Engineer: The target is bacterial large ribosomal subunit protein uL29: MTANEIRELSLEELDAKVKELKQELFNLKFQNLAKLQDTPINTAKIREVKRDVARIKTIITEKTKTVK

The starting minibinder is: SEEDVEFFPEDKRERIAEELKELEKLEKVVKNKVAKALIKVLISMIKGTDDVSDDEFVRVKKEVRKDPEARRILRDFLRRMSKIMGIEFEEDQ

Computed backbone of the complex, before any changes:
Amino acid sequence: MTANEIRELSLEELDAKVKELKQELFNLKFQNLAKLQDTPINTAKIREVKRDVARIKTIITEKTKTVK
Amino acid sequence: SEEDVEFFPEDKRERIAEELKELEKLEKVVKNKVAKALIKVLISMIKGTDDVSDDEFVRVKKEVRKDPEARRILRDFLRRMSKIMGIEFEEDQ
Repeated sequence: MTANEIRELSLEELDAKVKELKQELFNLKFQNLAKLQDTPINTAKIREVKRDVARIKTIITEKTKTVK
Repeated sequence: SEEDVEFFPEDKRERIAEELKELEKLEKVVKNKVAKALIKVLISMIKGTDDVSDDEFVRVKKEVRKDPEARRILRDFLRRMSKIMGIEFEEDQ
């Protein structure tokens, strides 16, 4: 997601998106552990999702300070 | 607590919080270092915390392959969470 896309969302939508992305992180690691022997973890995807979470949290903070 | 697992669907949070509590108790009593390291990874996954690096995740996974107690703990965790979450997965030997 881009920063512009994130800023267009409401605080409620951003909170929901953070939860969705955290569920995705759990599932990526869960599925990797299920294939214990030969499946390398997709670190690029995990880092991408972690970056999106951090970006969203930053923008939530910006919106909270501006509105309140 | 349920706050730690708030990102999971509401109808599953109580059962996931119970799993977290049991993992935390198990972590404190288990003596096997590989099993303890695995349990820390599992707790980190449930809480959605970033206290286990990607490199540590990989190292622990390799050590778990070699440790029967850790493999059993992992298998039981995968089965319990699959039931709670309704997740299908292909189990490895």

How does it sit?

Analyst: Every structure and every gain, loss or tie here is a computed estimate, not a measurement. The binder's helices 2 to 4 cover a hydrophobic strip formed by target Phe26, Phe30, Leu33, Ala34 and Leu36. An early binder loop meets target Lys19, Lys22 and Gln23, while the tail reaches target Ala34 through Gln37.

Engineer: What does L78I+E90D do?

Analyst: Predicted binding is about the same, so the start remains the parent. In helix 4, Ile78 covers target Phe30, Leu33 and Ala34 just as leucine does. In the tail, Glu90 only grazes the target, so little is lost when Asp90 makes no lasting contact.

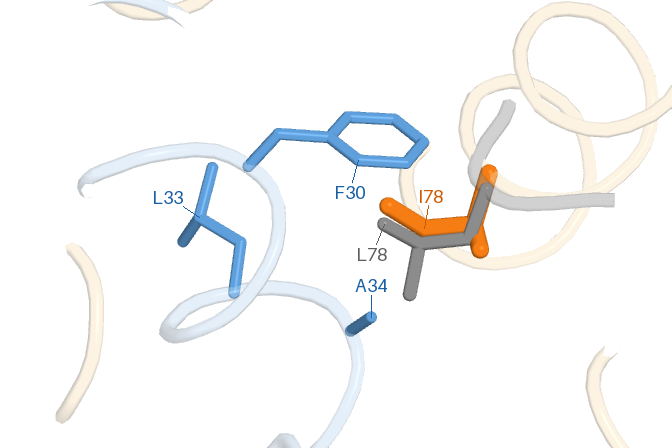
L78I is shown beside target Phe30, Leu33 and Ala34, with the old side chain gray, the new one orange and the target's residues blue. The close-ups each come from a single predicted structure, whose polar contacts are dashed; the text follows the consensus of the predictions, so the two can differ.

Engineer: And E6Y+E91Y?

Analyst: It is predicted to bind similarly, and the parent stays. In the early loop, Tyr6 trades glutamate's salt bridge to target Lys19 for a hydrogen bond to target Lys22. Tyr91 rests against target Ala34, which glutamate only brushes, without evident benefit.

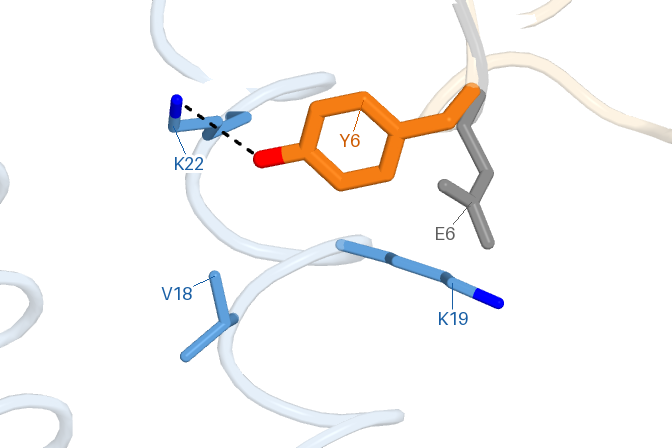
E6Y is shown with target Val18, Lys19 and Lys22.

Engineer: What about F89I+D92N in the tail?

Analyst: The prediction hardly moves, so neither is kept. Ile89 retains target Ala34 but loses the ring's contact with Phe30. Asn92 gives up aspartate's hydrogen bonds to the target backbone at Ala34, Leu36 and Gln37, suggesting that these contribute little.

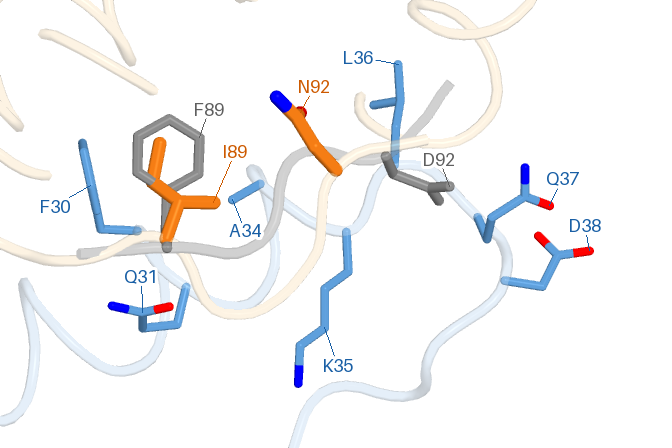
F89I+D92N is shown with target Phe30, Gln31 and Ala34 through Asp38.

Engineer: How does E6Y+P9Y fare?

Analyst: Predicted binding is level with the parent, which stays. Tyr6 lies against target Lys19 without the salt bridge, and Tyr9 merely skims target Gln23, where proline fits closely. Extra rings seem to offer little on this polar patch.

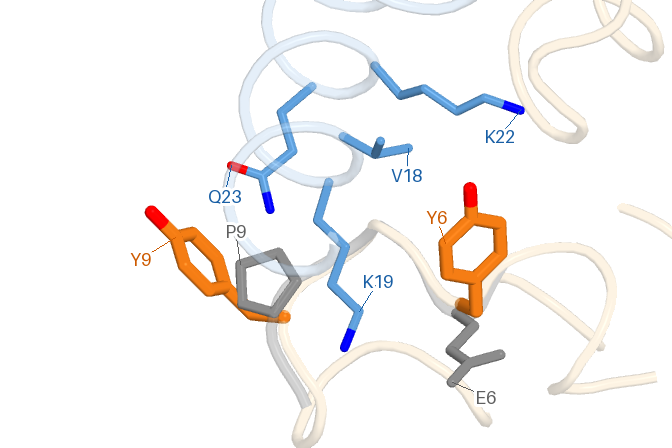
E6Y+P9Y is shown with target Val18, Lys19, Lys22 and Gln23.

Engineer: What happens with R65Y+L78M?

Analyst: It is expected to bind about as well, and is set aside. In helix 3, Tyr65 meets target Gln37 instead of arginine's partner, Leu36. Flexible Met78 preserves leucine's contacts with target Phe30, Leu33 and Ala34.

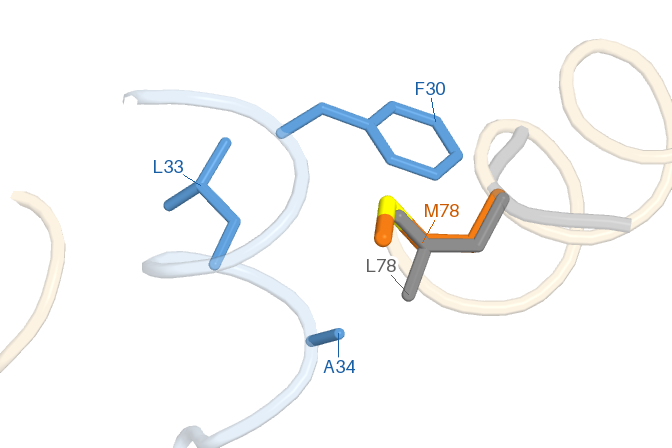
L78M is shown with target Phe30, Leu33 and Ala34.

Engineer: And L78M+F89L?

Analyst: The parent stands, with no real difference in predicted binding. Met78 keeps the same neighbors, and Leu89 reaches target Phe30 and Ala34 as phenylalanine does. This patch appears to accept several hydrophobic shapes.

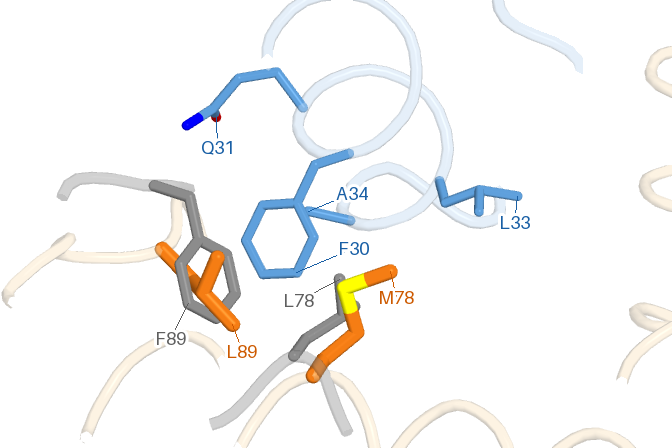
L78M+F89L is shown with target Phe30, Gln31, Leu33 and Ala34.

Engineer: What does E6A+F7Y give?

Analyst: A predicted tie, so neither carries forward. Ala6 loses the salt bridge and scarcely reaches target Lys19. Tyr7, like phenylalanine, lies along target Lys19, Lys22 and Gln23, its backbone hydrogen bonded to Gln23. The charge pair looks dispensable.

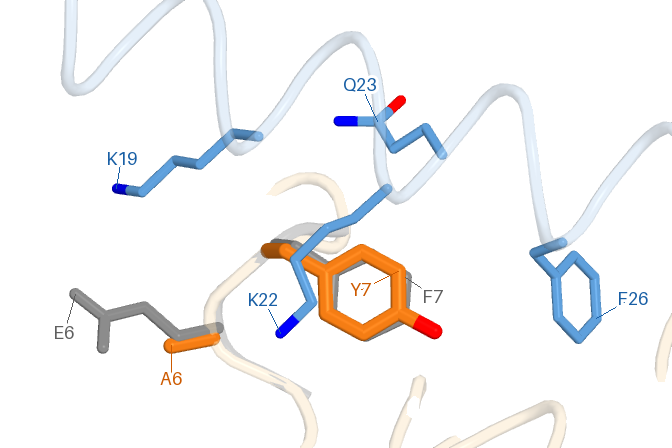
E6A+F7Y is shown with target Lys19, Lys22, Gln23 and Phe26.

Engineer: How about V58I+E90W?

Analyst: Binding is predicted to hold steady, and the parent is unchanged. Ile58 in helix 3 and Trp90 turn glancing contacts into packing, against target Ile41 and Lys35 respectively. Losses elsewhere, including binder Val64's contact with target Leu36, may offset that.

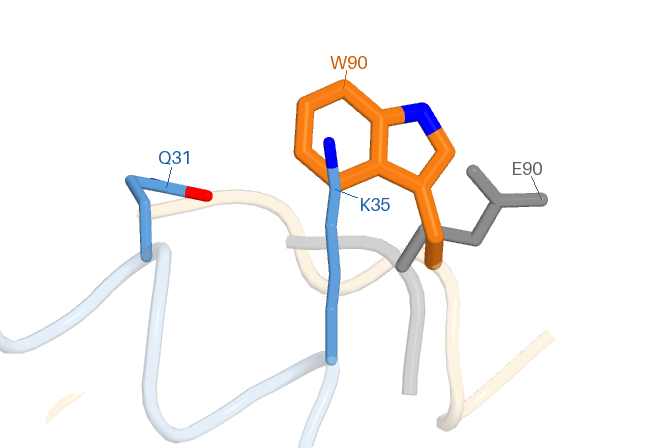
E90W is shown with target Gln31 and Lys35.

Engineer: What comes of K61I+D92H?

Analyst: This design is predicted to bind better and becomes the parent. In helix 3, Lys61 hydrogen bonds to target Asn32 and the backbone of Asn32, Lys35 and Thr39. Ile61 instead nestles against target Asn32, Leu33 and Ile41, and binder Arg65 now bonds to the Thr39 backbone. His92 drops aspartate's hydrogen bonds but still touches target Gln37. Isoleucine may fill a partly hydrophobic site without the cost of burying a charge, though either replacement could contribute.

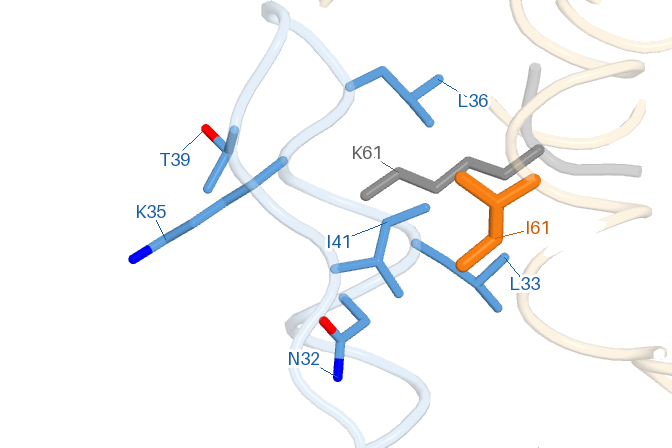
K61I is shown with target Asn32, Leu33, Lys35, Leu36, Thr39 and Ile41.

Engineer: What about I61M+R65T?

Analyst: It is predicted to bind worse, so both are dropped. Met61 keeps target Leu33 and Ile41 and exchanges Asn32 for Leu36. Short Thr65 still touches target Leu36 but loses arginine's contact with Ile41 and its bond to the Thr39 backbone. Either that lost reach or methionine's flexibility could be responsible.

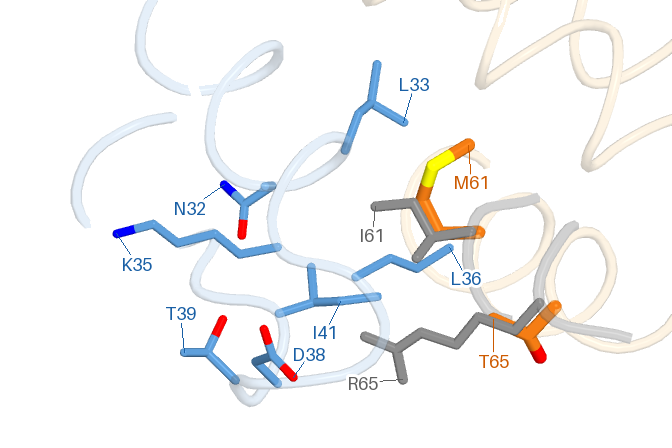
I61M+R65T is shown with target Asn32, Leu33, Lys35, Leu36, Asp38, Thr39 and Ile41.

Engineer: And F57A+K62R, both in helix 3?

Analyst: Predicted binding stays near the parent's, and neither is adopted. Ala57 abandons the ring's contacts with target Lys29, Asn32 and Leu33. Where Lys62 only brushes target Ile41, Arg62 bonds to the backbone of target Asp38, and binder Arg65 gains a salt bridge to that aspartate. These gains might mask a cost of removing the ring.

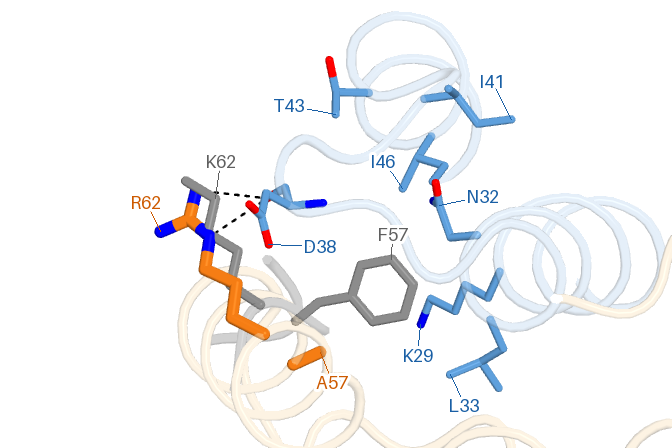
F57A+K62R is shown with target Lys29, Asn32, Leu33, Asp38, Ile41, Thr43 and Ile46.

Engineer: How does F7M+I61K do?

Analyst: The parent stays, because this design is predicted to bind worse. Met7 keeps the backbone bond to target Gln23 but no longer packs against it. Lys61 hydrogen bonds to target Asn32 and nearby backbone, yet loses Ile41, and binder Arg65 releases target Thr39. Those lysine bonds may not repay the cost of shedding water, although Met7 could share the blame.

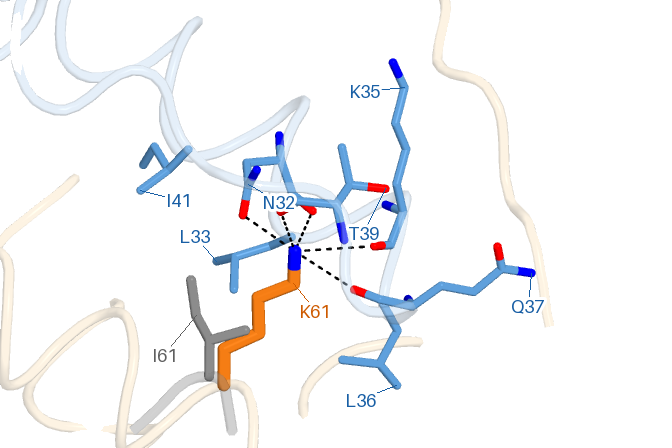
I61K is shown with target Asn32, Leu33, Lys35, Leu36, Gln37, Thr39 and Ile41.

Engineer: What does D54E+I61V change?

Analyst: Little in predicted binding, so the parent holds. In helix 3, Glu54 keeps aspartate's salt bridge to target Lys50 and adds packing against Thr43, Ile46, Arg47 and Lys50. Smaller Val61 retains only target Ile41. Valine may suffice, or glutamate may compensate for it.

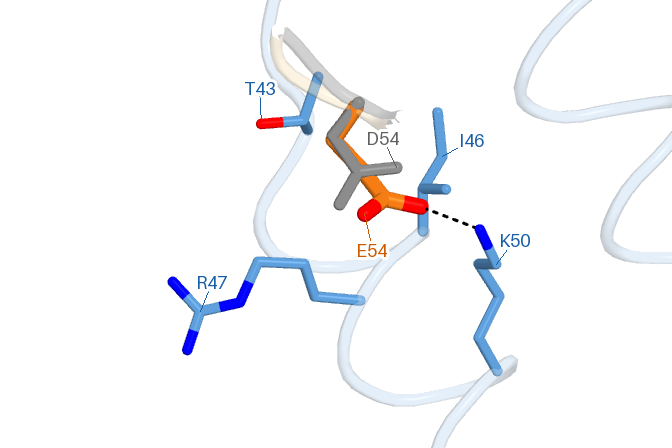
D54E is shown with target Thr43, Ile46, Arg47 and Lys50.

Engineer: What about I46T+F89Y?

Analyst: The pair is predicted to bind better, making this the new parent. Binder residue 46, in helix 2, only grazes target Phe26 before and after, and Tyr89 covers target Phe30 and Ala34 as phenylalanine does. Binder Ile61 shifts from target Leu33 and Ile41 to Leu36 and Pro40, and Val58 also moves onto Pro40. The contacts neither clearly explain the gain nor single out a replacement.

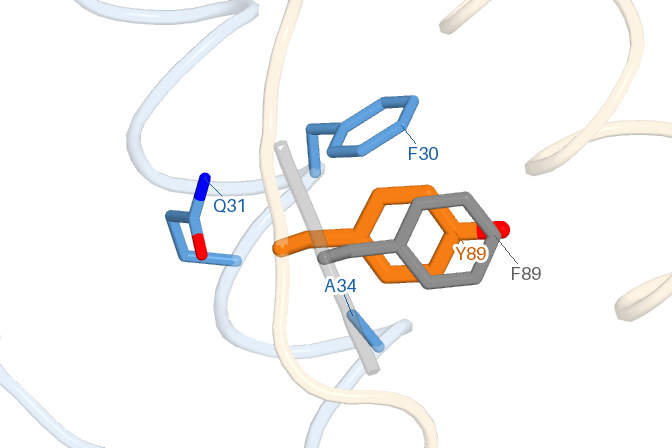
F89Y is shown with target Phe30, Gln31 and Ala34.

Engineer: And I61R+S82G?

Analyst: That is predicted to bind worse, and neither is retained. Arg61 bonds to the backbone of target Asn32 and swaps Pro40 for Ile41, while binder Arg65 loses its salt bridge to target Asp38. A long, charged side chain may again fit poorly. Gly82, like serine, hardly reaches target Phe30, though it could loosen helix 4.

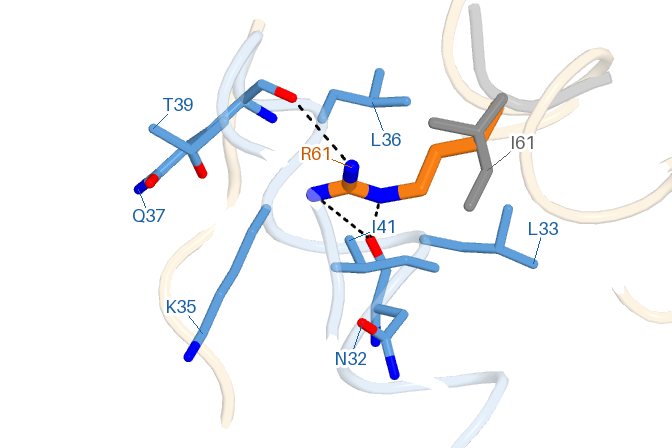
I61R is shown with target Asn32, Leu33, Lys35, Leu36, Gln37, Thr39 and Ile41.

Engineer: How does F7M+S82G compare?

Analyst: It is predicted to bind about equally, leaving the parent in place. Met7 exchanges packing on target Gln23 for Phe26 and keeps its backbone bond, while Gly82 stays peripheral. Since these replacements are tolerated together, Lys61 and Arg61 become the likelier causes of the earlier losses.

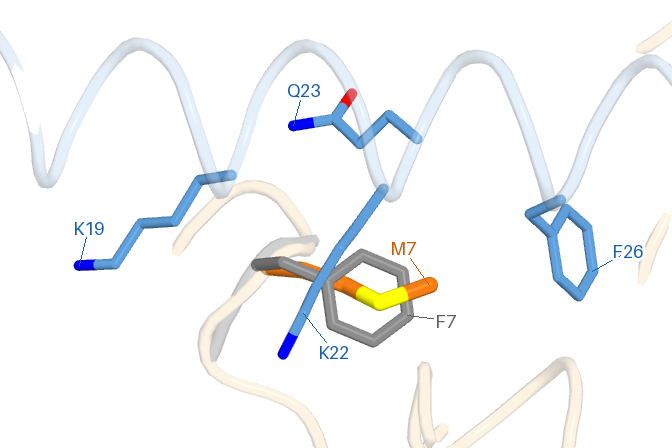
F7M is shown with target Lys19, Lys22, Gln23 and Phe26.

Engineer: Which design is best overall?

Analyst: The one carrying I46T+K61I+F89Y+D92H, which is predicted to bind far better than the start: SEEDVEFFPEDKRERIAEELKELEKLEKVVKNKVAKALIKVLISMTKGTDDVSDDEFVRVIKEVRKDPEARRILRDFLRRMSKIMGIEYEEHQ

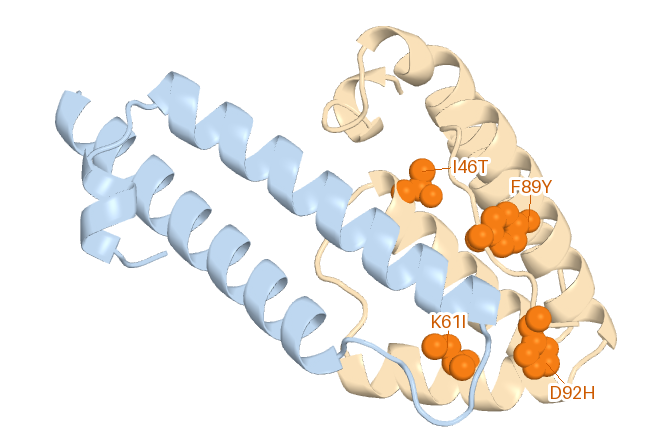
The final complex is shown with the target pale blue, the binder pale orange and side chains that differ from the start as orange spheres.

Engineer: What does this target want from a binder?

Analyst: The predictions favor hydrophobic cover over its strip from Phe26 to Leu36. Binder Phe8, Met45, Phe57, Val64, Leu74, Phe77, Leu78, Met81, Ile87 and Tyr89 supply it, though most are not varied here. Position 78 tolerates leucine, isoleucine or methionine, and position 7 accepts an aromatic or methionine along the target's lysines.

The clearest preference is at binder position 61, beside target Asn32, Leu36 and Pro40: a branched hydrophobic residue such as isoleucine, avoiding lysine and arginine despite their hydrogen bonds. Nearby Arg65 suits target Asp38 and the loop backbone, and shortening it alongside I61M is unfavorable. Thr46, Tyr89 and His92 belong to favored pairs, with their individual contributions unresolved. Extra aromatic bulk at binder positions 6, 9, 90 and 91 brings no predicted gain in the combinations tried.